The binder covers a patch of the CCL2-like lectin domain-containing protein from Sphaerobolus stellatus where several strands meet the loops around them. It is a 68-residue minibinder that lays two helices across this surface. All structures and outcomes here are computed predictions, with no experimental check.

Target sequence: MQFLYIFTAFLLAPQVSFSLVTSPADGHYAILNAIISPQGSPVAITFNGNGNAAIVTPFIPGALNQTWTLTSASATTQTVHSTLNGLEVQPATGGDFIIVATPAGNAWTITTGTYTLIQNTRNTTSVGVAASTSGETVTIISGSGTSRERWVLLPV

Starting binder: MKLNMDEIAELATELAFERMANREEDGNYGEEFLAVRRRVSEQFRRLEELGIESLTEEEAEELFEAAQ

The predicted pose of the binder on its target:
């Protein structure tokens, strides 16, 4: 229930800090985890094989396995595909992680500003990581309001 | 009273994003994030070199405020 109030309050907040809650433009992005941690490079969502869980690995500018295409699916949702091969980011069946697999039209609610949230359209869960560490599985977590579920979109 | 390294990282992240939200409208936040992260990561590297594994909240705020 906290996330519903958070979104409502955020949308109703005064616009003193310039509106920070918008859908990102369709395009190509690296998707960096927002946690600033002792590890040197930020970690980016990384394609890890067809049908496999996505992972985070150190960001490498220009890496095709870290480049994702966001495409509008509705007025408020977007699909996410690997720019390398067109496979789609989807919730895993039977687990709390995302996979990258044959497209099925799986749309996400993506909101961006200073940081970005990638949220399941049907509940309050978000794309996140347990740790901002290379090799960690990209998961679907209950919205905690922490940096583990926050991302930075870097246009590429 | 002391924050462990995970708590320090969360605080540093919060401070960085508060500063970015206040500095510039709509700029390329990805590039700004990379720049800020590089500066903050240098402070983490220094803590590691000195063998420091915890800070008070006040110490962490002062350290990462200077990195901004």
């Amino acid at each position: 229930m906290q996330f519903l109030y958070i979104f409502t309050a955020f949308l109703l907040a005064p616009q003193v800090s310039f509106s920070l809650v918008t859908s990102p433009a369709d395009g190509h992005y690296a998707i960096l985890n927002a946690i600033i941690s002792p590890q040197g490079s930020p970690v980016a969502i990384t394609f890890n094989g067809n049908g496999n869980a996505a992972i985070v690995t150190p960001f490498i500018p220009g890496a095709l396995n870290q480049t994702w295409t966001l495409t509008s699916a509705s007025a408020t949702t977007q699909t996410v595909h690997s720019t390398l091969n067109g496979l789609e980011v989807q919730p895993a069946t039977g687990g709390d992680f995302i996979i990258v697999a044959t497209p099925a039209g799986n749309a996400w609610t993506i909101t961006t500003g200073t940081y970005t949230l990638i949220q399941n359209t049907r509940n309050t869960t978000s794309v996140g990581v347990a740790a901002s560490t290379s090799g960690e599985t990209v998961t679907i977590i209950s919205g905690s309001g922490t940096s583990r579920e926050r991302w930075v979109l870097l246009p590429v | 009273m002391k924050l462990n390294m995970d708590e320090i990282a969360e605080l540093a992240t919060e401070l960085a994003f508060e500063r970015m939200a206040n500095r510039e409208e709509d700029g390329n936040y990805g590039e700004e994030f990379l720049a800020v992260r590089r500066r903050v990561s240098e402070q983490f590297r220094r803590l590691e070199e000195l063998g420091i594994e915890s800070l008070t909240e006040e110490e962490a705020e002062e350290l990462f405020e200077a990195a901004q």

On the binder's first helix, E10 and T13 make hydrogen bonds and F17 rests against target A34, T114, Y115 and V152. On the second, F33, L34, R37, V40 and F44 span the stretch from target L32 to P42. This is the first working design, against which mutants are compared until one replaces it.

The verdict on A16K/V40T is reduced predicted binding. Binder A16 grazes target I36 and V40 leans against it, whereas the mutant cannot be placed reliably. Added charge and polarity may suit this hydrophobic spot poorly, though either change could be responsible.

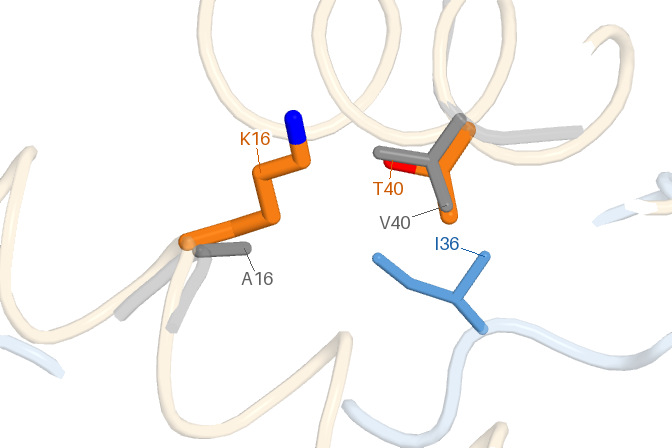
A16K and V40T beside target I36, with old side chains in gray, new ones in orange and target residues in blue. In every panel, a dashed line is a polar contact in that particular model; the text goes by what most predictions agree on, which may be fewer bonds.

If T13Y/Y29L is made, binding is likely to be much poorer. Binder T13 hydrogen-bonds to the backbone of target I36, and Y29 lies against target G113 and T114. The mutant's position is uncertain. Tyrosine may be too long to replace the threonine, but the loss of the ring at 29 could also matter.

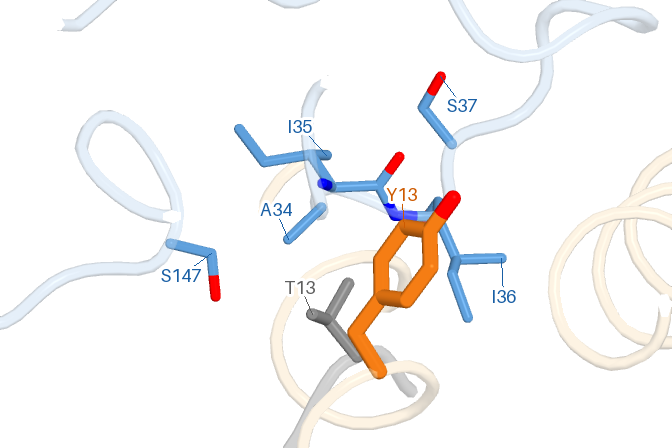
T13Y, overlaid on the earlier pose, with target A34 to S37 and S147.

Applied to the working design, E10S/F33Y/L34R is predicted to disfavor binding strongly. Binder E10 bonds to target S147, while F33 and L34 cover hydrophobic residues including target L32, V152 and L154. No dependable complex emerges. Shortening E10 and putting polar groups on a greasy surface are both plausible costs.

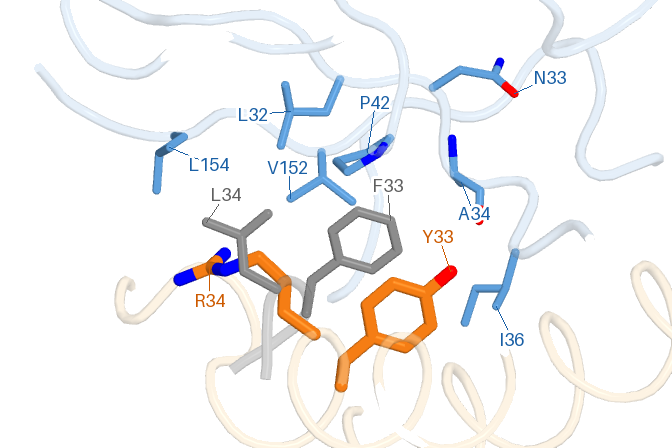
F33Y and L34R, overlaid on the earlier pose, near target L32, I36, V152 and L154.

The verdict on R37W is essentially unchanged predicted binding. Binder R37 hydrogen-bonds to the backbone of target G40 and S41. Tryptophan bonds to the backbone of target I35 instead and spreads along the same loop, while binder F33 and L34 gain contact with target P42. The trade appears even, and the working design keeps arginine.

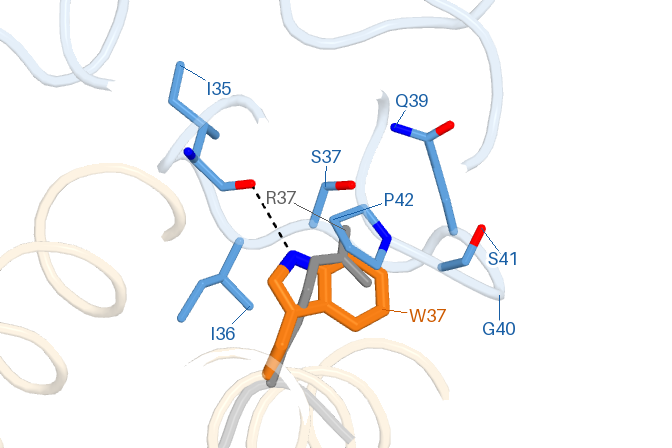
R37W against the target loop from I35 to P42.

If V40L is made, binding is expected to be much poorer. Valine at binder position 40 sits against target I36, but with leucine the binder finds no convincing placement. Both are hydrophobic, which suggests that shape matters here and the longer side chain fits badly.

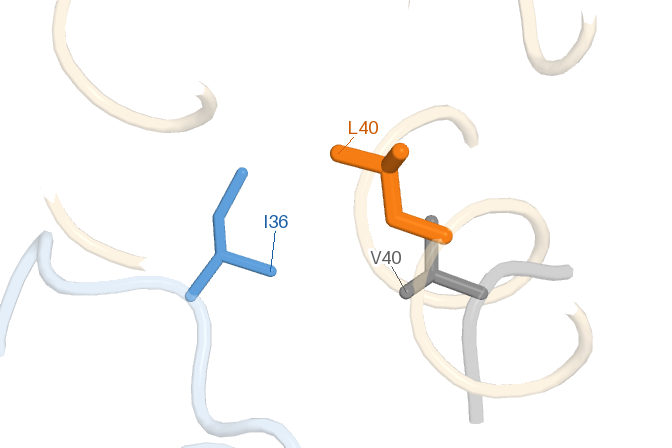
V40L next to target I36.

Applied to the working design, A16L/R37M disfavors binding in the prediction, and the arrangement of the complex is unresolved. Methionine cannot reproduce arginine's side-chain hydrogen bonds to the target loop, and leucine adds bulk where alanine only brushes target I36. Their effects cannot be separated.

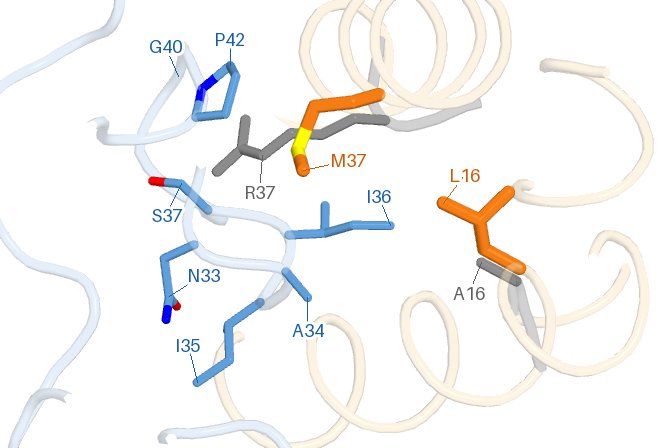
A16L and R37M near target N33 to S37, G40 and P42.

The verdict on A9S/A12V/S41A is greatly improved predicted binding. Binder A9 only skims the target, whereas serine hydrogen-bonds to the backbone of target I36. V12 comes into light contact with that same residue, and binder position 41 loses its faint touch on the loop. Binder E10 also gains contact with target T146 and a bond to the S147 backbone, and binder L34 reaches target P42. The serine bond is an appealing explanation, but it is not isolated. This becomes the working design.

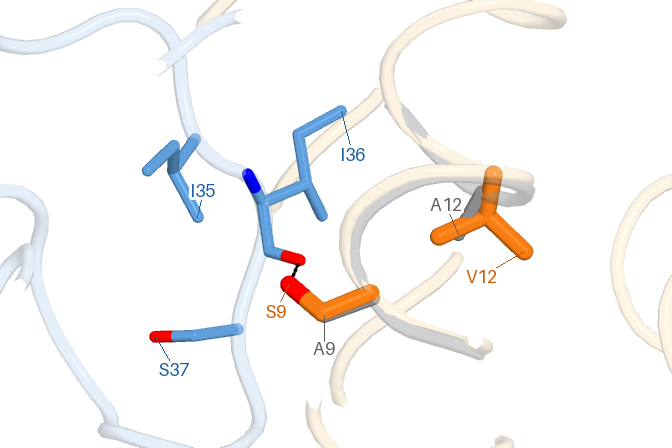
A9S and A12V beside target I35, I36 and S37.

If F33L is made, binding is likely to be far poorer. The binder's phenylalanine bridges target L32, A34, I36 and V152, and with leucine no trustworthy pose remains. Hydrophobicity alone seems insufficient, and the broad, flat ring probably fills this space better.

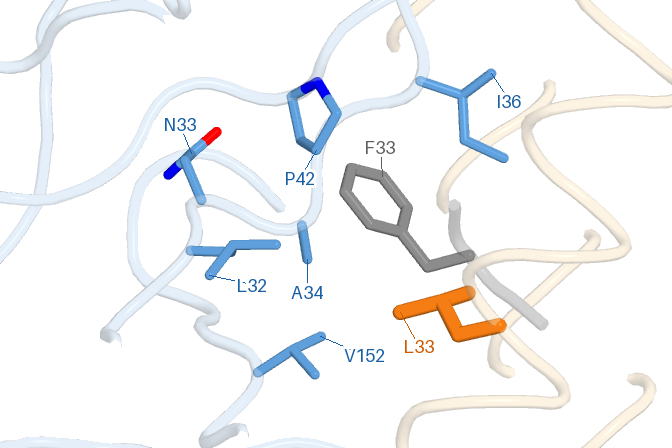
F33L among target L32, A34, I36, P42 and V152.

Applied to the working design, T13Y/E14D/F33M is expected to disfavor binding heavily, and the binder's placement is doubtful. The changes remove the T13 hydroxyl that bonds to target I36, shorten the acid that forms a salt bridge with target R150, and take away the F33 ring. Any of these could contribute.

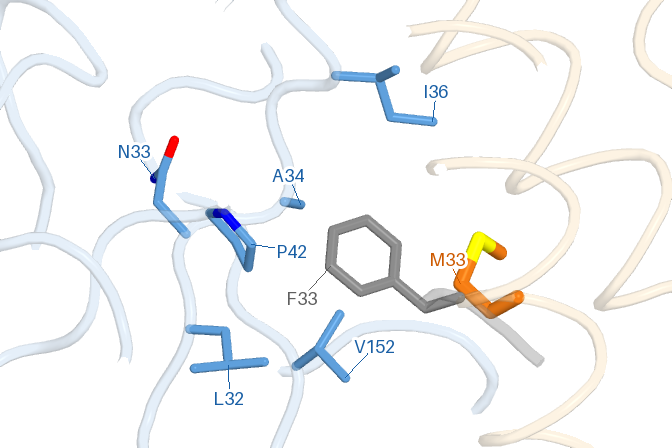
F33M, overlaid on the earlier pose, near target L32, A34, I36 and V152.

The verdict on Y29F is about the same predicted binding. Phenylalanine lies against target G113 and T114 just as tyrosine does, so the hydroxyl appears dispensable. The working design retains Y29.

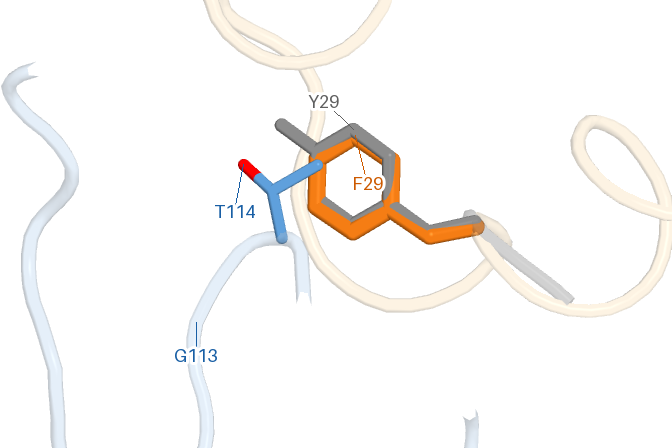
Y29F beside target G113 and T114.

If T13I/F33W/R37F is made, binding is predicted to be much poorer, with no settled pose. Isoleucine and phenylalanine lack the groups through which binder T13 and R37 hydrogen-bond to the target loop, and tryptophan may overfill the space at 33. The mutant does not reveal which matters most.

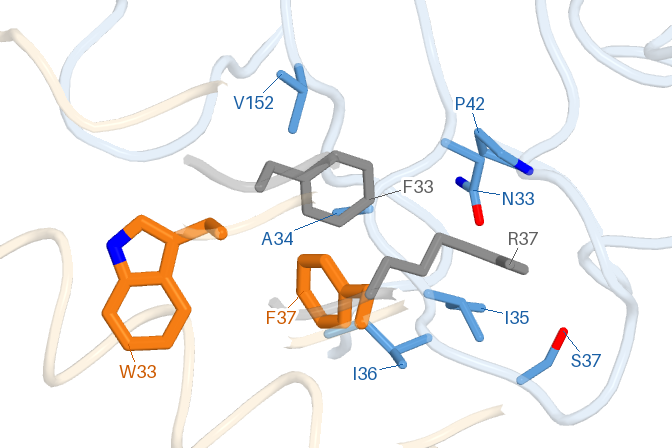
F33W and R37F, overlaid on the earlier pose, near target N33 to S37, P42 and V152.

Applied to the working design, S9T/V40I/F44L sharply disfavors modelled binding. Binder T9 merely brushes target I35 and I36, without serine's backbone hydrogen bond. I40 still meets target I36, but L44 keeps only P38 of the I36 to P38 stretch that phenylalanine covers. A looser hold on this loop may explain the drop, although no single change can be blamed.

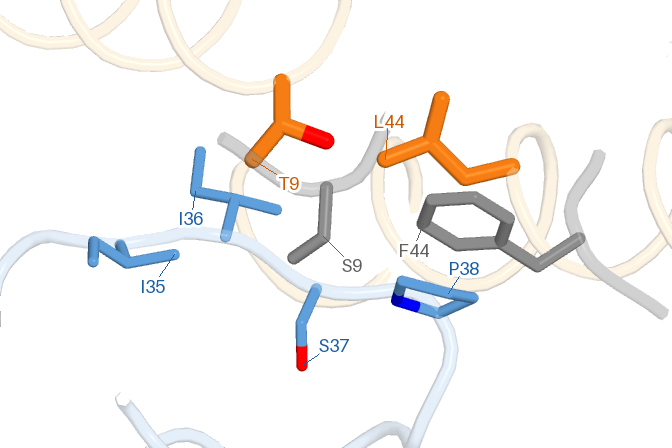
S9T and F44L along target I35 to P38.

The verdict on F17M is reduced predicted binding. Methionine keeps the binder's contact with target A34, T114 and Y115 but loses V152. A flexible chain probably fills this hydrophobic site less well than a rigid ring.

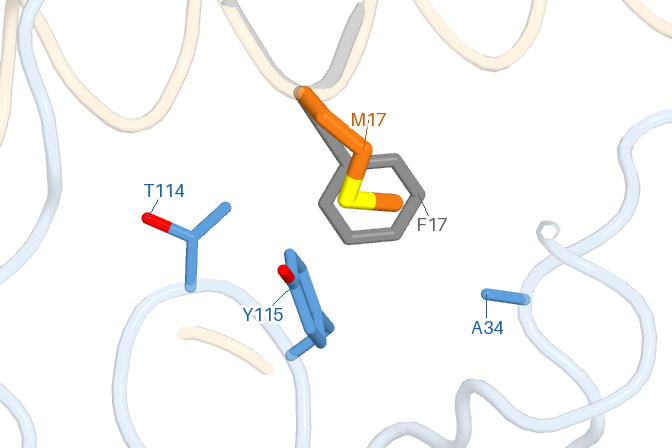
F17M with target A34, T114 and Y115, the old binder overlaid on the new pose.

If G30A is made, binding is likely to be better. Binder G30 hardly reaches the target strand from V152 to L154, while alanine's methyl group settles against L154. That contact, perhaps helped by alanine's preference for helices, seems to outweigh binder E10 losing touch with target T146. G30A joins the working design.

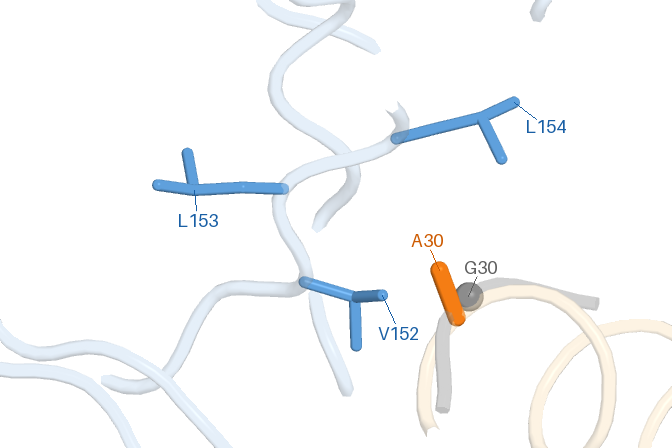
G30A facing target V152, L153 and L154.

Applied to the working design, Y29S is predicted to disfavor binding. Serine only grazes target G113 and leaves T114, which binder A21 now contacts. Since phenylalanine is tolerated here, the missing ring is the probable cost.

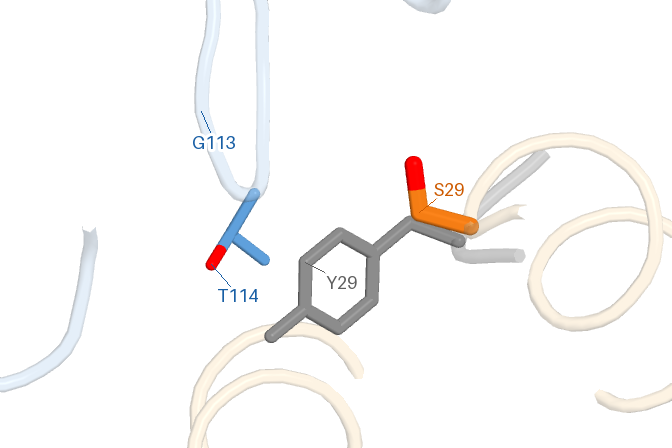
Y29S beside target G113 and T114.

The verdict on R37W/F44L is improved predicted binding. Binder W37 exchanges arginine's hydrogen bonds for one to the target I35 backbone and lies along I35, I36, Q39, S41 and P42. L44 this time preserves contact with target I36, S37 and P38. Elsewhere, binder E10 regains target T146, T13 reaches A34, and F17 trades V152 for R150, while binder Y29 and F33 lose target G113 and I36, respectively. R37W alone was neutral earlier and F44L belonged to a poorer mutant, so the gain may depend on their pairing or on the changes adopted since. Both are kept.

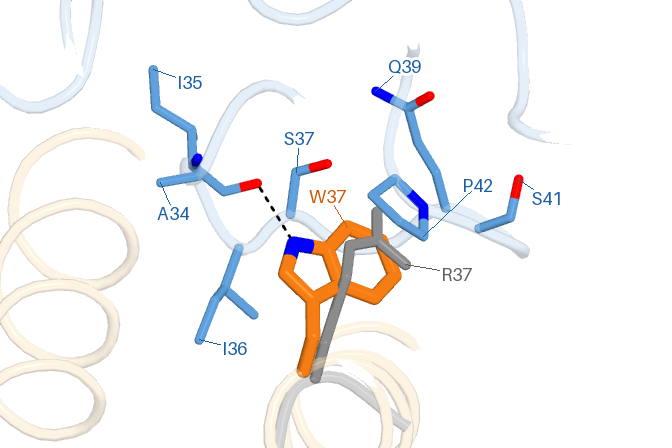
R37W with target A34 to S37, Q39, S41 and P42.

This working design is the best overall, carrying A9S/A12V/G30A/R37W/S41A/F44L. Its interface is modelled with confidence, and its predicted binding is far better than that of the start.

Final binder: MKLNMDEISELVTELAFERMANREEDGNYAEEFLAVWRRVAEQLRRLEELGIESLTEEEAEELFEAAQ

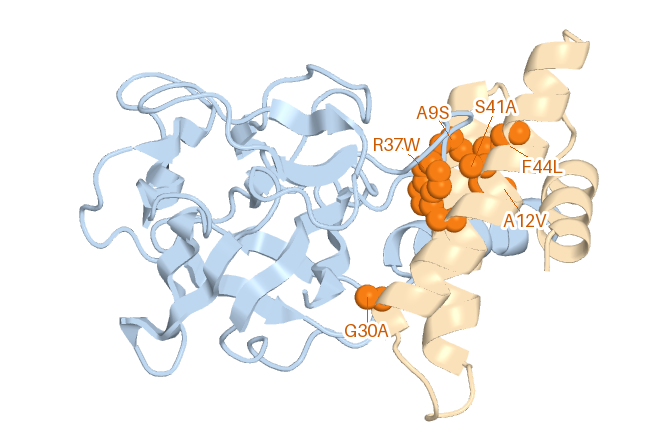
The final complex, with the target in pale blue, the binder in pale orange and side chains that differ from the start as orange spheres.

For this target, the predictions favor a binder that surrounds target I36 and hydrogen-bonds to the backbone of its loop. In the best design, small hydroxyl side chains at binder positions 9 and 13 and tryptophan at 37 supply such bonds, and arginine can also serve at 37. Valines at 12 and 40 and leucine at 44 enclose the I36 side chain. Phenylalanines at 17 and 33 are favored over the neighboring hydrophobic surface, with an aromatic ring at 29 by target T114, and alanine at 30 and leucine at 34 against target L154. Glutamates at 10 and 14 pair with target S147 and R150, though their value is not tested separately.

The predictions argue against leucine at binder position 33 or 40, methionine at 17 and serine at 29. Larger residues at 13 or 16, other replacements at 33 and a charge at 34 also look risky, but that evidence comes only from combined changes.